The target was a bacterial nuclease, possibly a single domain of the full protein. Its site was almost entirely helical, combining charged and hydrophobic side chains with several glycines.

Target sequence: MNEKHIEKKLREAVRGMGGIAAKFVSPGWDGVPDRLLLFSGGKAAFVEVKKPGGKLKPLQQKRKRQLEALGFKVYVLDGIEQIGGILDDIQTT

Starting nanobody (VHH): QVQLVESGGGLVQAGGSLRLSCAASGSDFIPYVMGWYRQAPGKQRELVAAIRLSGRTKYADSVKGRFTLSRDNAKNTVYLQMNSLKPEDTAVYYCNVQYGKNYWGQGTQVTVSS

Here is the predicted structure of the unmutated complex.
Amino acid sequence: MNEKHIEKKLREAVRGMGGIAAKFVSPGWDGVPDRLLLFSGGKAAFVEVKKPGGKLKPLQQKRKRQLEALGFKVYVLDGIEQIGGILDDIQTT
Amino acid sequence: QVQLVESGGGLVQAGGSLRLSCAASGSDFIPYVMGWYRQAPGKQRELVAAIRLSGRTKYADSVKGRFTLSRDNAKNTVYLQMNSLKPEDTAVYYCNVQYGKNYWGQGTQVTVSS
């Protein structure tokens, strides 16, 4: 299983609850999460997709902390089994 | 397009058991919520049980402890194990899948005789 397969499953699951899994790109702000998830009710979250067992690079860890300090949820996804729990957590906030 | 295939309904004596299944198919398809609703004659359709992709479940109060909903995410299939059936459980049971909008099965009759 690779990163692209995990990302595809994430997009399919987000679409299944009526959301959008947009590619997040911010030129000049390196290390930002790969995906911005958008849902009804103005809910948003970020997801960094990794291959199985993959870890955040130091800059990605910094960006995660910065976004969390602003009040956004940032998830690290390295297995398709995690997707359901991530979506549940987003819905409760 | 989402297609739903239901099975497992029928006639059973009170105290008996039935198992309903519903397979959801479609290209590149992962539904967040799957479940079952039922409608008895003269009544509104009501939620019986729903299950999220994570496996988290919700049950109607009238079925708690008797019905068990489970989900096979690899097959996009949901199963409703109905134990200790009562005449009040008699209804048409509809599979429900939420994927952008609600998709409904054709319905399967469950009849519980005294």

Numbering is sequential along each chain and follows no antibody scheme. Every structure and binding effect described here was computed, not measured.

Initially, the binder's CDR1 reached target residues from Lys8 to Met17 and from Leu87 to Gln91. CDR2 met target Gly84 and Asp88, and CDR3 lay against Arg15 and Gly16.

## Round 1: position 99

The swap p.Tyr99Asn was expected to give a much weaker binder. In CDR3, Tyr99 had rested against target Arg15 and Gly16, whereas the variant could not be placed reliably. Lost aromatic packing may have mattered in this particular background.

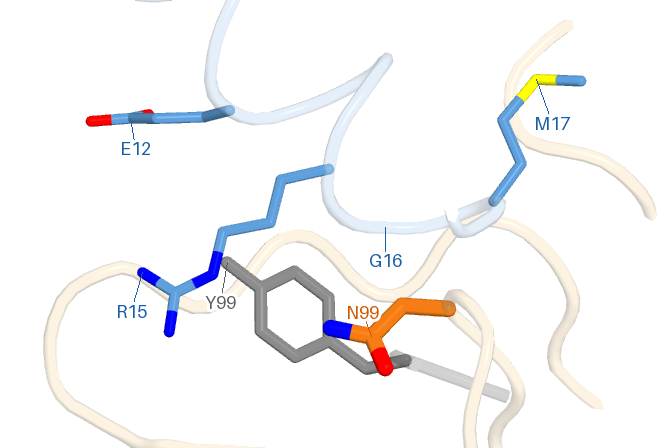
The p.Tyr99Asn swap overlaid on the earlier pose near target Arg15 and Gly16, with the old side chain gray, the new one orange and target residues blue. The close-ups each come from a single predicted structure, whose polar contacts are dashed; the text counts only contacts that most of the models share.

## Round 2: positions 29, 52 and 53

With p.Phe29Asn + p.Arg52Lys + p.Leu53Ser, a far weaker binder was predicted. Binder Phe29 had grazed target Glu12, Arg52 had formed a salt bridge with Asp88, and Leu53 had covered Gly84. No dependable pose emerged, and the swaps' effects could not be separated.

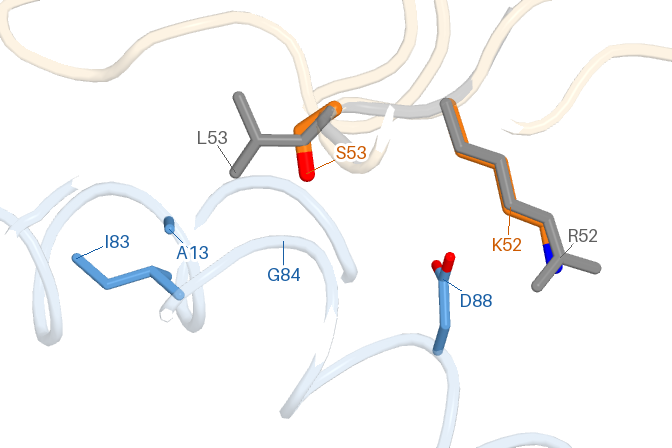
The p.Arg52Lys + p.Leu53Ser swaps on the earlier pose, near target Gly84 and Asp88.

## Round 3: position 54

The p.Ser54Thr variant was expected to be a much weaker binder. In CDR2, Ser54 had sat against target Gly84 and hydrogen-bonded to Asp88. Threonine retains the hydroxyl, so its extra methyl perhaps crowded the helix, although the variant's placement was too uncertain to tell.

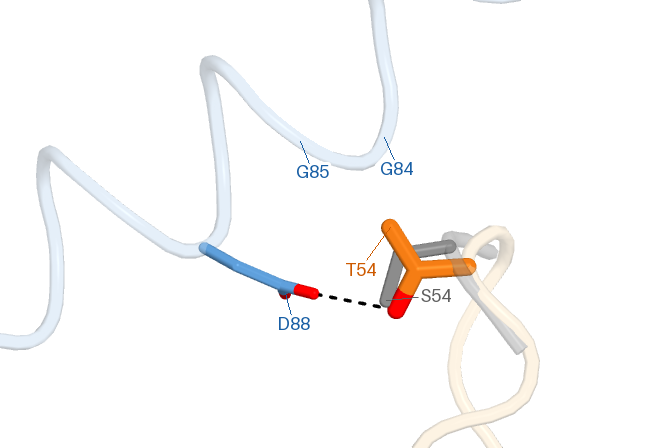
The p.Ser54Thr swap beside target Gly84, Gly85 and Asp88.

## Round 4: positions 29, 53 and 99

Combining p.Phe29Lys + p.Leu53Tyr + p.Tyr99Asp gave a far weaker predicted binder. The original residues had lain by target Glu12, Gly84 and Arg15–Gly16, respectively. Without a credible new pose, the added charges could not be disentangled from the added bulk.

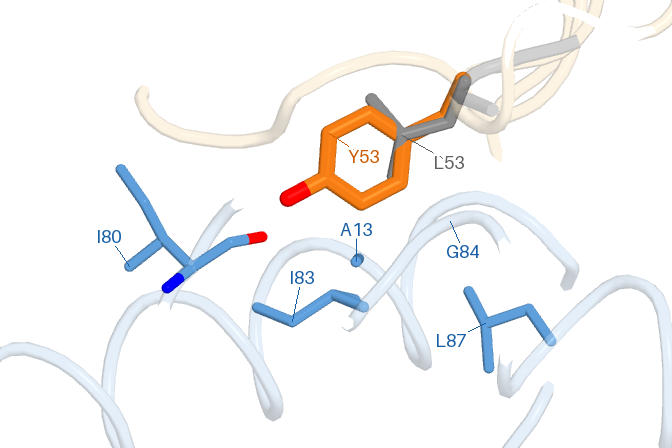
The p.Leu53Tyr swap on the earlier pose, near target Ala13, Ile83 and Gly84.

## Round 5: positions 28, 32 and 99

After p.Asp28Ser + p.Tyr32Val + p.Tyr99Ser, the binder was expected to be about as strong as before, and the swaps were not kept. Ser28 lacked aspartate's salt bridge to target Lys8, but also its unfavorable proximity to Glu12. Val32 still met target Met17, exchanging Leu87, Asp88 and Gln91 for Ala13 and Gly16, while Ser99 only brushed Gly16. Gains and losses may have cancelled.

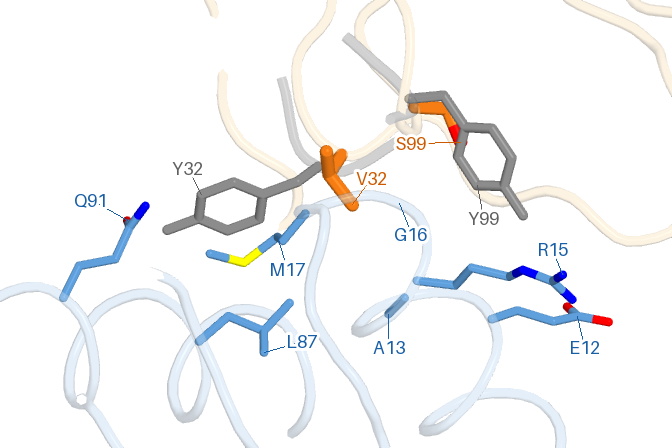
The p.Tyr32Val + p.Tyr99Ser swaps with target Ala13, Gly16 and Met17.

## Round 6: position 32

A weaker binder was expected from p.Tyr32Phe. The ring still lay against target Met17, Leu87 and Gln91, but the hydrogen bond to Asp88 disappeared. A new bond from binder Arg52 to target Gln91 apparently did not compensate for the missing hydroxyl.

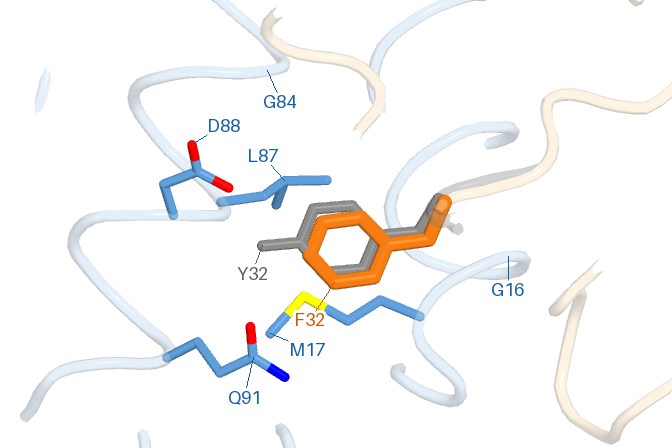
The p.Tyr32Phe swap among target Met17, Leu87, Asp88 and Gln91.

## Round 7: position 53

The p.Leu53Met variant was predicted to be a weaker binder. Leucine had contacted target Gly84, and the longer, more flexible methionine also reached Ala13 and Ile83. These broader contacts did not explain the decline.

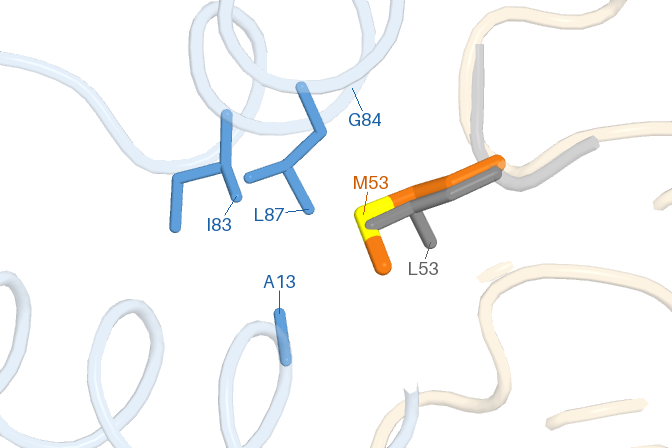
The p.Leu53Met swap beside target Ala13, Ile83 and Gly84.

## Round 8: position 99

For p.Tyr99Thr, the expectation was a much weaker binder. Tyrosine's contacts with target Arg15 and Gly16 gave way to an unresolved binding mode. Smaller size was an incomplete explanation, since serine had been tolerated alongside other swaps.

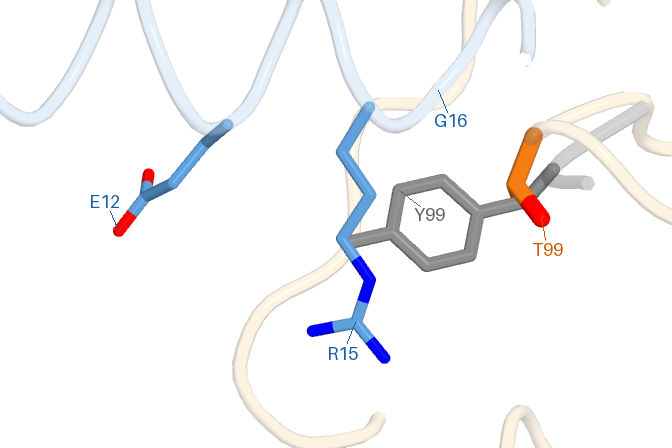
The p.Tyr99Thr swap on the earlier pose, near target Arg15 and Gly16.

## Round 9: position 30

Introducing p.Ile30Lys was expected to make a far weaker binder. In CDR1, Ile30 had nestled against target Lys9, Glu12 and Ala13. The variant found no convincing placement, suggesting that this helical patch preferred a compact hydrophobic group to a long, charged one.

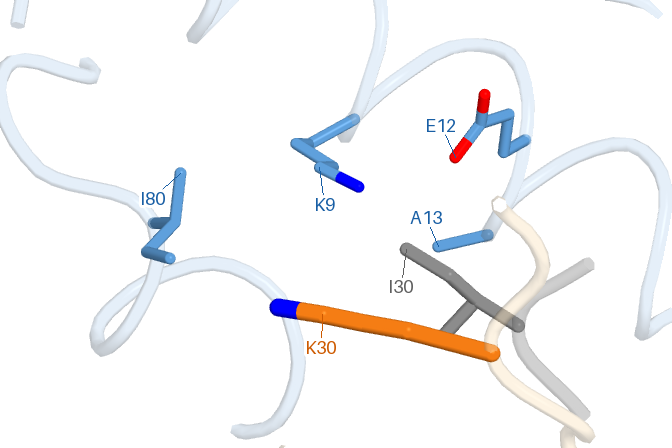
The p.Ile30Lys swap on the earlier pose, near target Lys9, Glu12 and Ala13.

## Round 10: position 52

With p.Arg52Leu, the nanobody was expected to be a weaker binder. Arginine's salt bridge to target Asp88 dwindled to a marginal contact. The likely cost was leucine's inability to offer any polar interaction in its place.

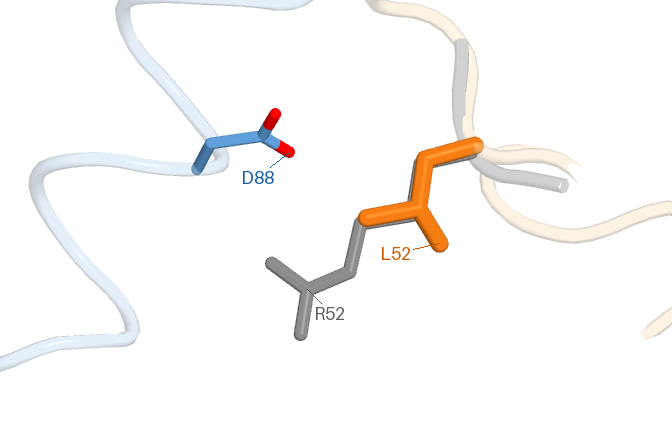
The p.Arg52Leu swap beside target Asp88.

## Round 11: positions 52, 98 and 99

The combination p.Arg52Asn + p.Gln98His + p.Tyr99His was modelled as a much weaker binder. Binder Arg52 had paired with target Asp88, Gln98 had skimmed Gly16, and Tyr99 had leaned on Arg15 and Gly16. The new contacts were uncertain, and no single swap could be blamed.

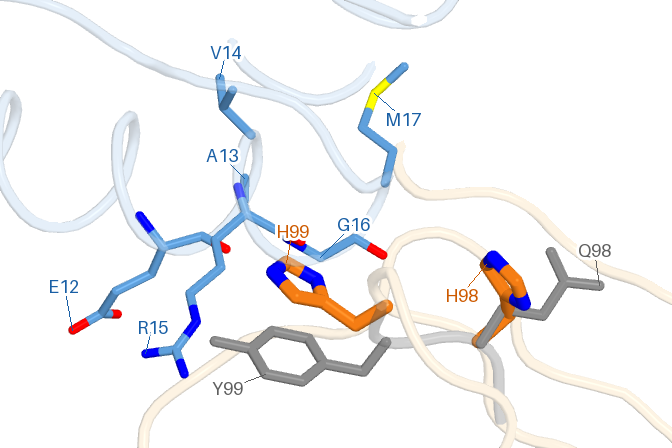
The p.Gln98His + p.Tyr99His swaps on the earlier pose, near target Arg15, Gly16 and Met17.

## Round 12: position 32

From p.Tyr32Glu, a far weaker binder was expected, with no trustworthy pose. Glutamate was probably a poor substitute for a ring against target Met17 and Leu87, and its charge may have repelled Asp88, tyrosine's former hydrogen-bond partner.

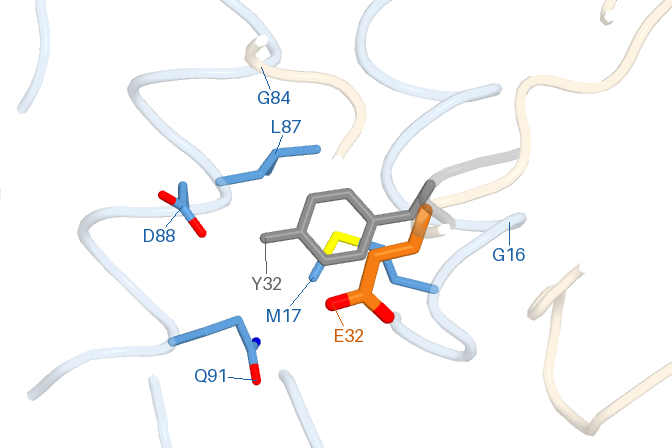
The p.Tyr32Glu swap on the earlier pose, near target Met17, Leu87 and Asp88.

## Round 13: position 98

The p.Gln98Asp variant was expected to be a comparable binder, so the starting design remained the running best. Both side chains scarcely reached target Gly16. Hydrogen bonds involving backbone appeared from binder Asp28, Ile30 and Tyr32 to target Arg15, Glu12 and Gly16, respectively, perhaps offset by the loss of Asp28's salt bridge to target Lys8.

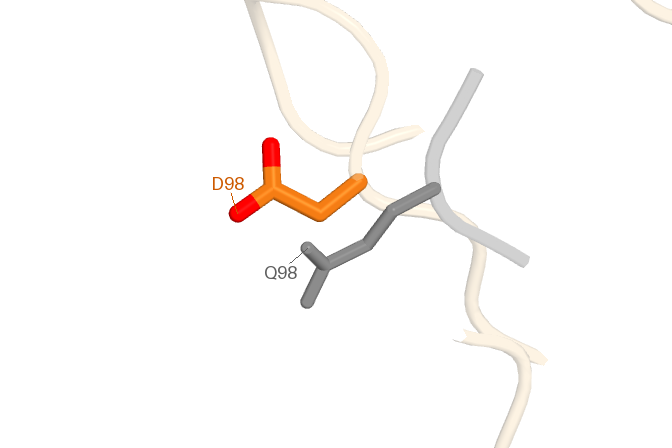
The p.Gln98Asp swap, with no target residue near enough to draw.

## Round 14: position 29

The swap p.Phe29Ser was expected to give a stronger binder, which became the running best. Phenylalanine had only grazed target Glu12, whereas serine settled against Arg15. Binder Ile30 lost contact with target Lys9 but gained a backbone-to-backbone hydrogen bond with Glu12. Binder Asp28 shed both its bridge to Lys8 and its like-charge approach to Glu12. The small serine plausibly let CDR1 reseat along the helix.

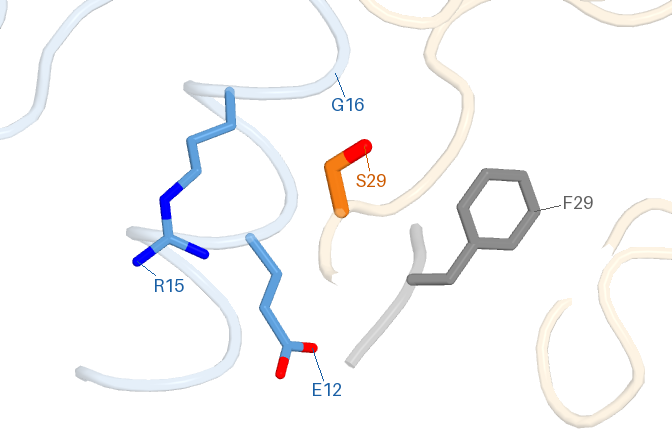
The p.Phe29Ser swap beside target Glu12, Arg15 and Gly16.

## Round 15: positions 52, 99 and 100

Adding p.Arg52Lys + p.Tyr99Met + p.Gly100Ala produced a stronger predicted binder, and all three were carried forward. Lys52 hardly reached target Asp88, forfeiting the salt bridge. Tyr99 had by then only skimmed target Arg15 and Gly16, and Met99 brushed Gly16 alone. Ala100 preserved glycine's backbone hydrogen bond to Gly16. New packing of binder Asp28 and Tyr32 against target Arg15 and Gln91, respectively, may have helped, but no swap could be credited individually.

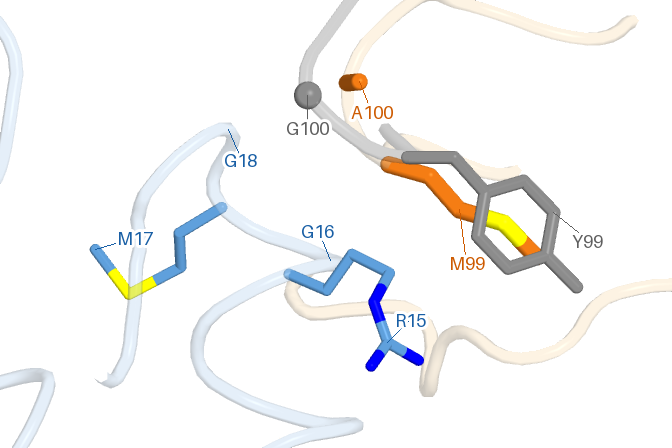
The p.Tyr99Met + p.Gly100Ala swaps beside target Arg15, Gly16, Met17 and Gly18.

## Round 16: position 99

With p.Met99Asn, the design was expected to be a stronger binder and became the running best. Asparagine, like methionine, made only glancing contact with target Gly16, so the benefit was probably indirect. Binder Lys52 gained a hydrogen bond to target Gln91, while Asp28 lost its packing against Arg15. The same asparagine had fared very poorly in round 1, suggesting that its effect depended on the surrounding sequence.

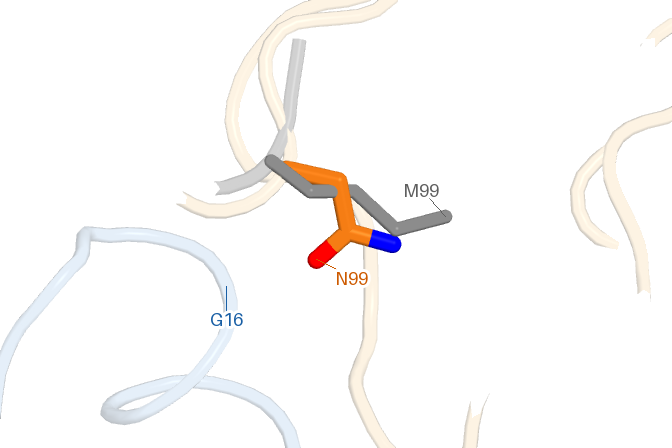
The p.Met99Asn swap beside target Gly16.

## The resulting design and the target's preferences

The overall best design carried p.Phe29Ser + p.Arg52Lys + p.Tyr99Asn + p.Gly100Ala. It was expected to be a much stronger binder than the start, and its interface was modelled with confidence.

Final sequence: QVQLVESGGGLVQAGGSLRLSCAASGSDSIPYVMGWYRQAPGKQRELVAAIKLSGRTKYADSVKGRFTLSRDNAKNTVYLQMNSLKPEDTAVYYCNVQNAKNYWGQGTQVTVSS

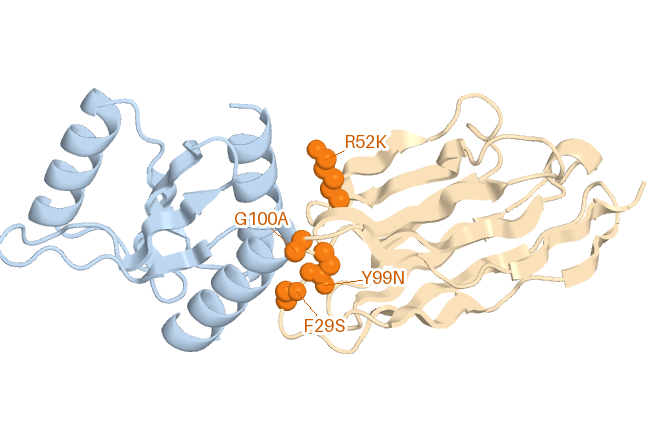
The whole final complex, with the target pale blue, the binder pale orange and side chains differing from the start as orange spheres.

The predictions favored a binder that gripped the backbone of the target's Glu12–Gly16 stretch. In CDR1, this meant a small Ser29 against target Arg15, an acidic Asp28 salt-bridged to that arginine, and a hydrophobic Ile30 over Glu12 and Ala13. Binder Ile30 and Ala100 bonded through their backbones to target Glu12 and Gly16.

Binder Tyr32 joined the two parts of the site, with its ring against target Met17 and Leu87 and hydrogen bonds to Asp88 and Gln91. In CDR2, the favored residues were Leu53 and a small Ser54 over target Gly84, the serine also bonding to Asp88, and a long, basic residue at 52 that could reach Asp88 or Gln91.

The predictions disfavored lysine at binder position 30, glutamate or phenylalanine at 32, leucine at 52, and even the conservative methionine at 53 and threonine at 54. Position 99 followed no fixed rule and was best judged together with the rest of the loops.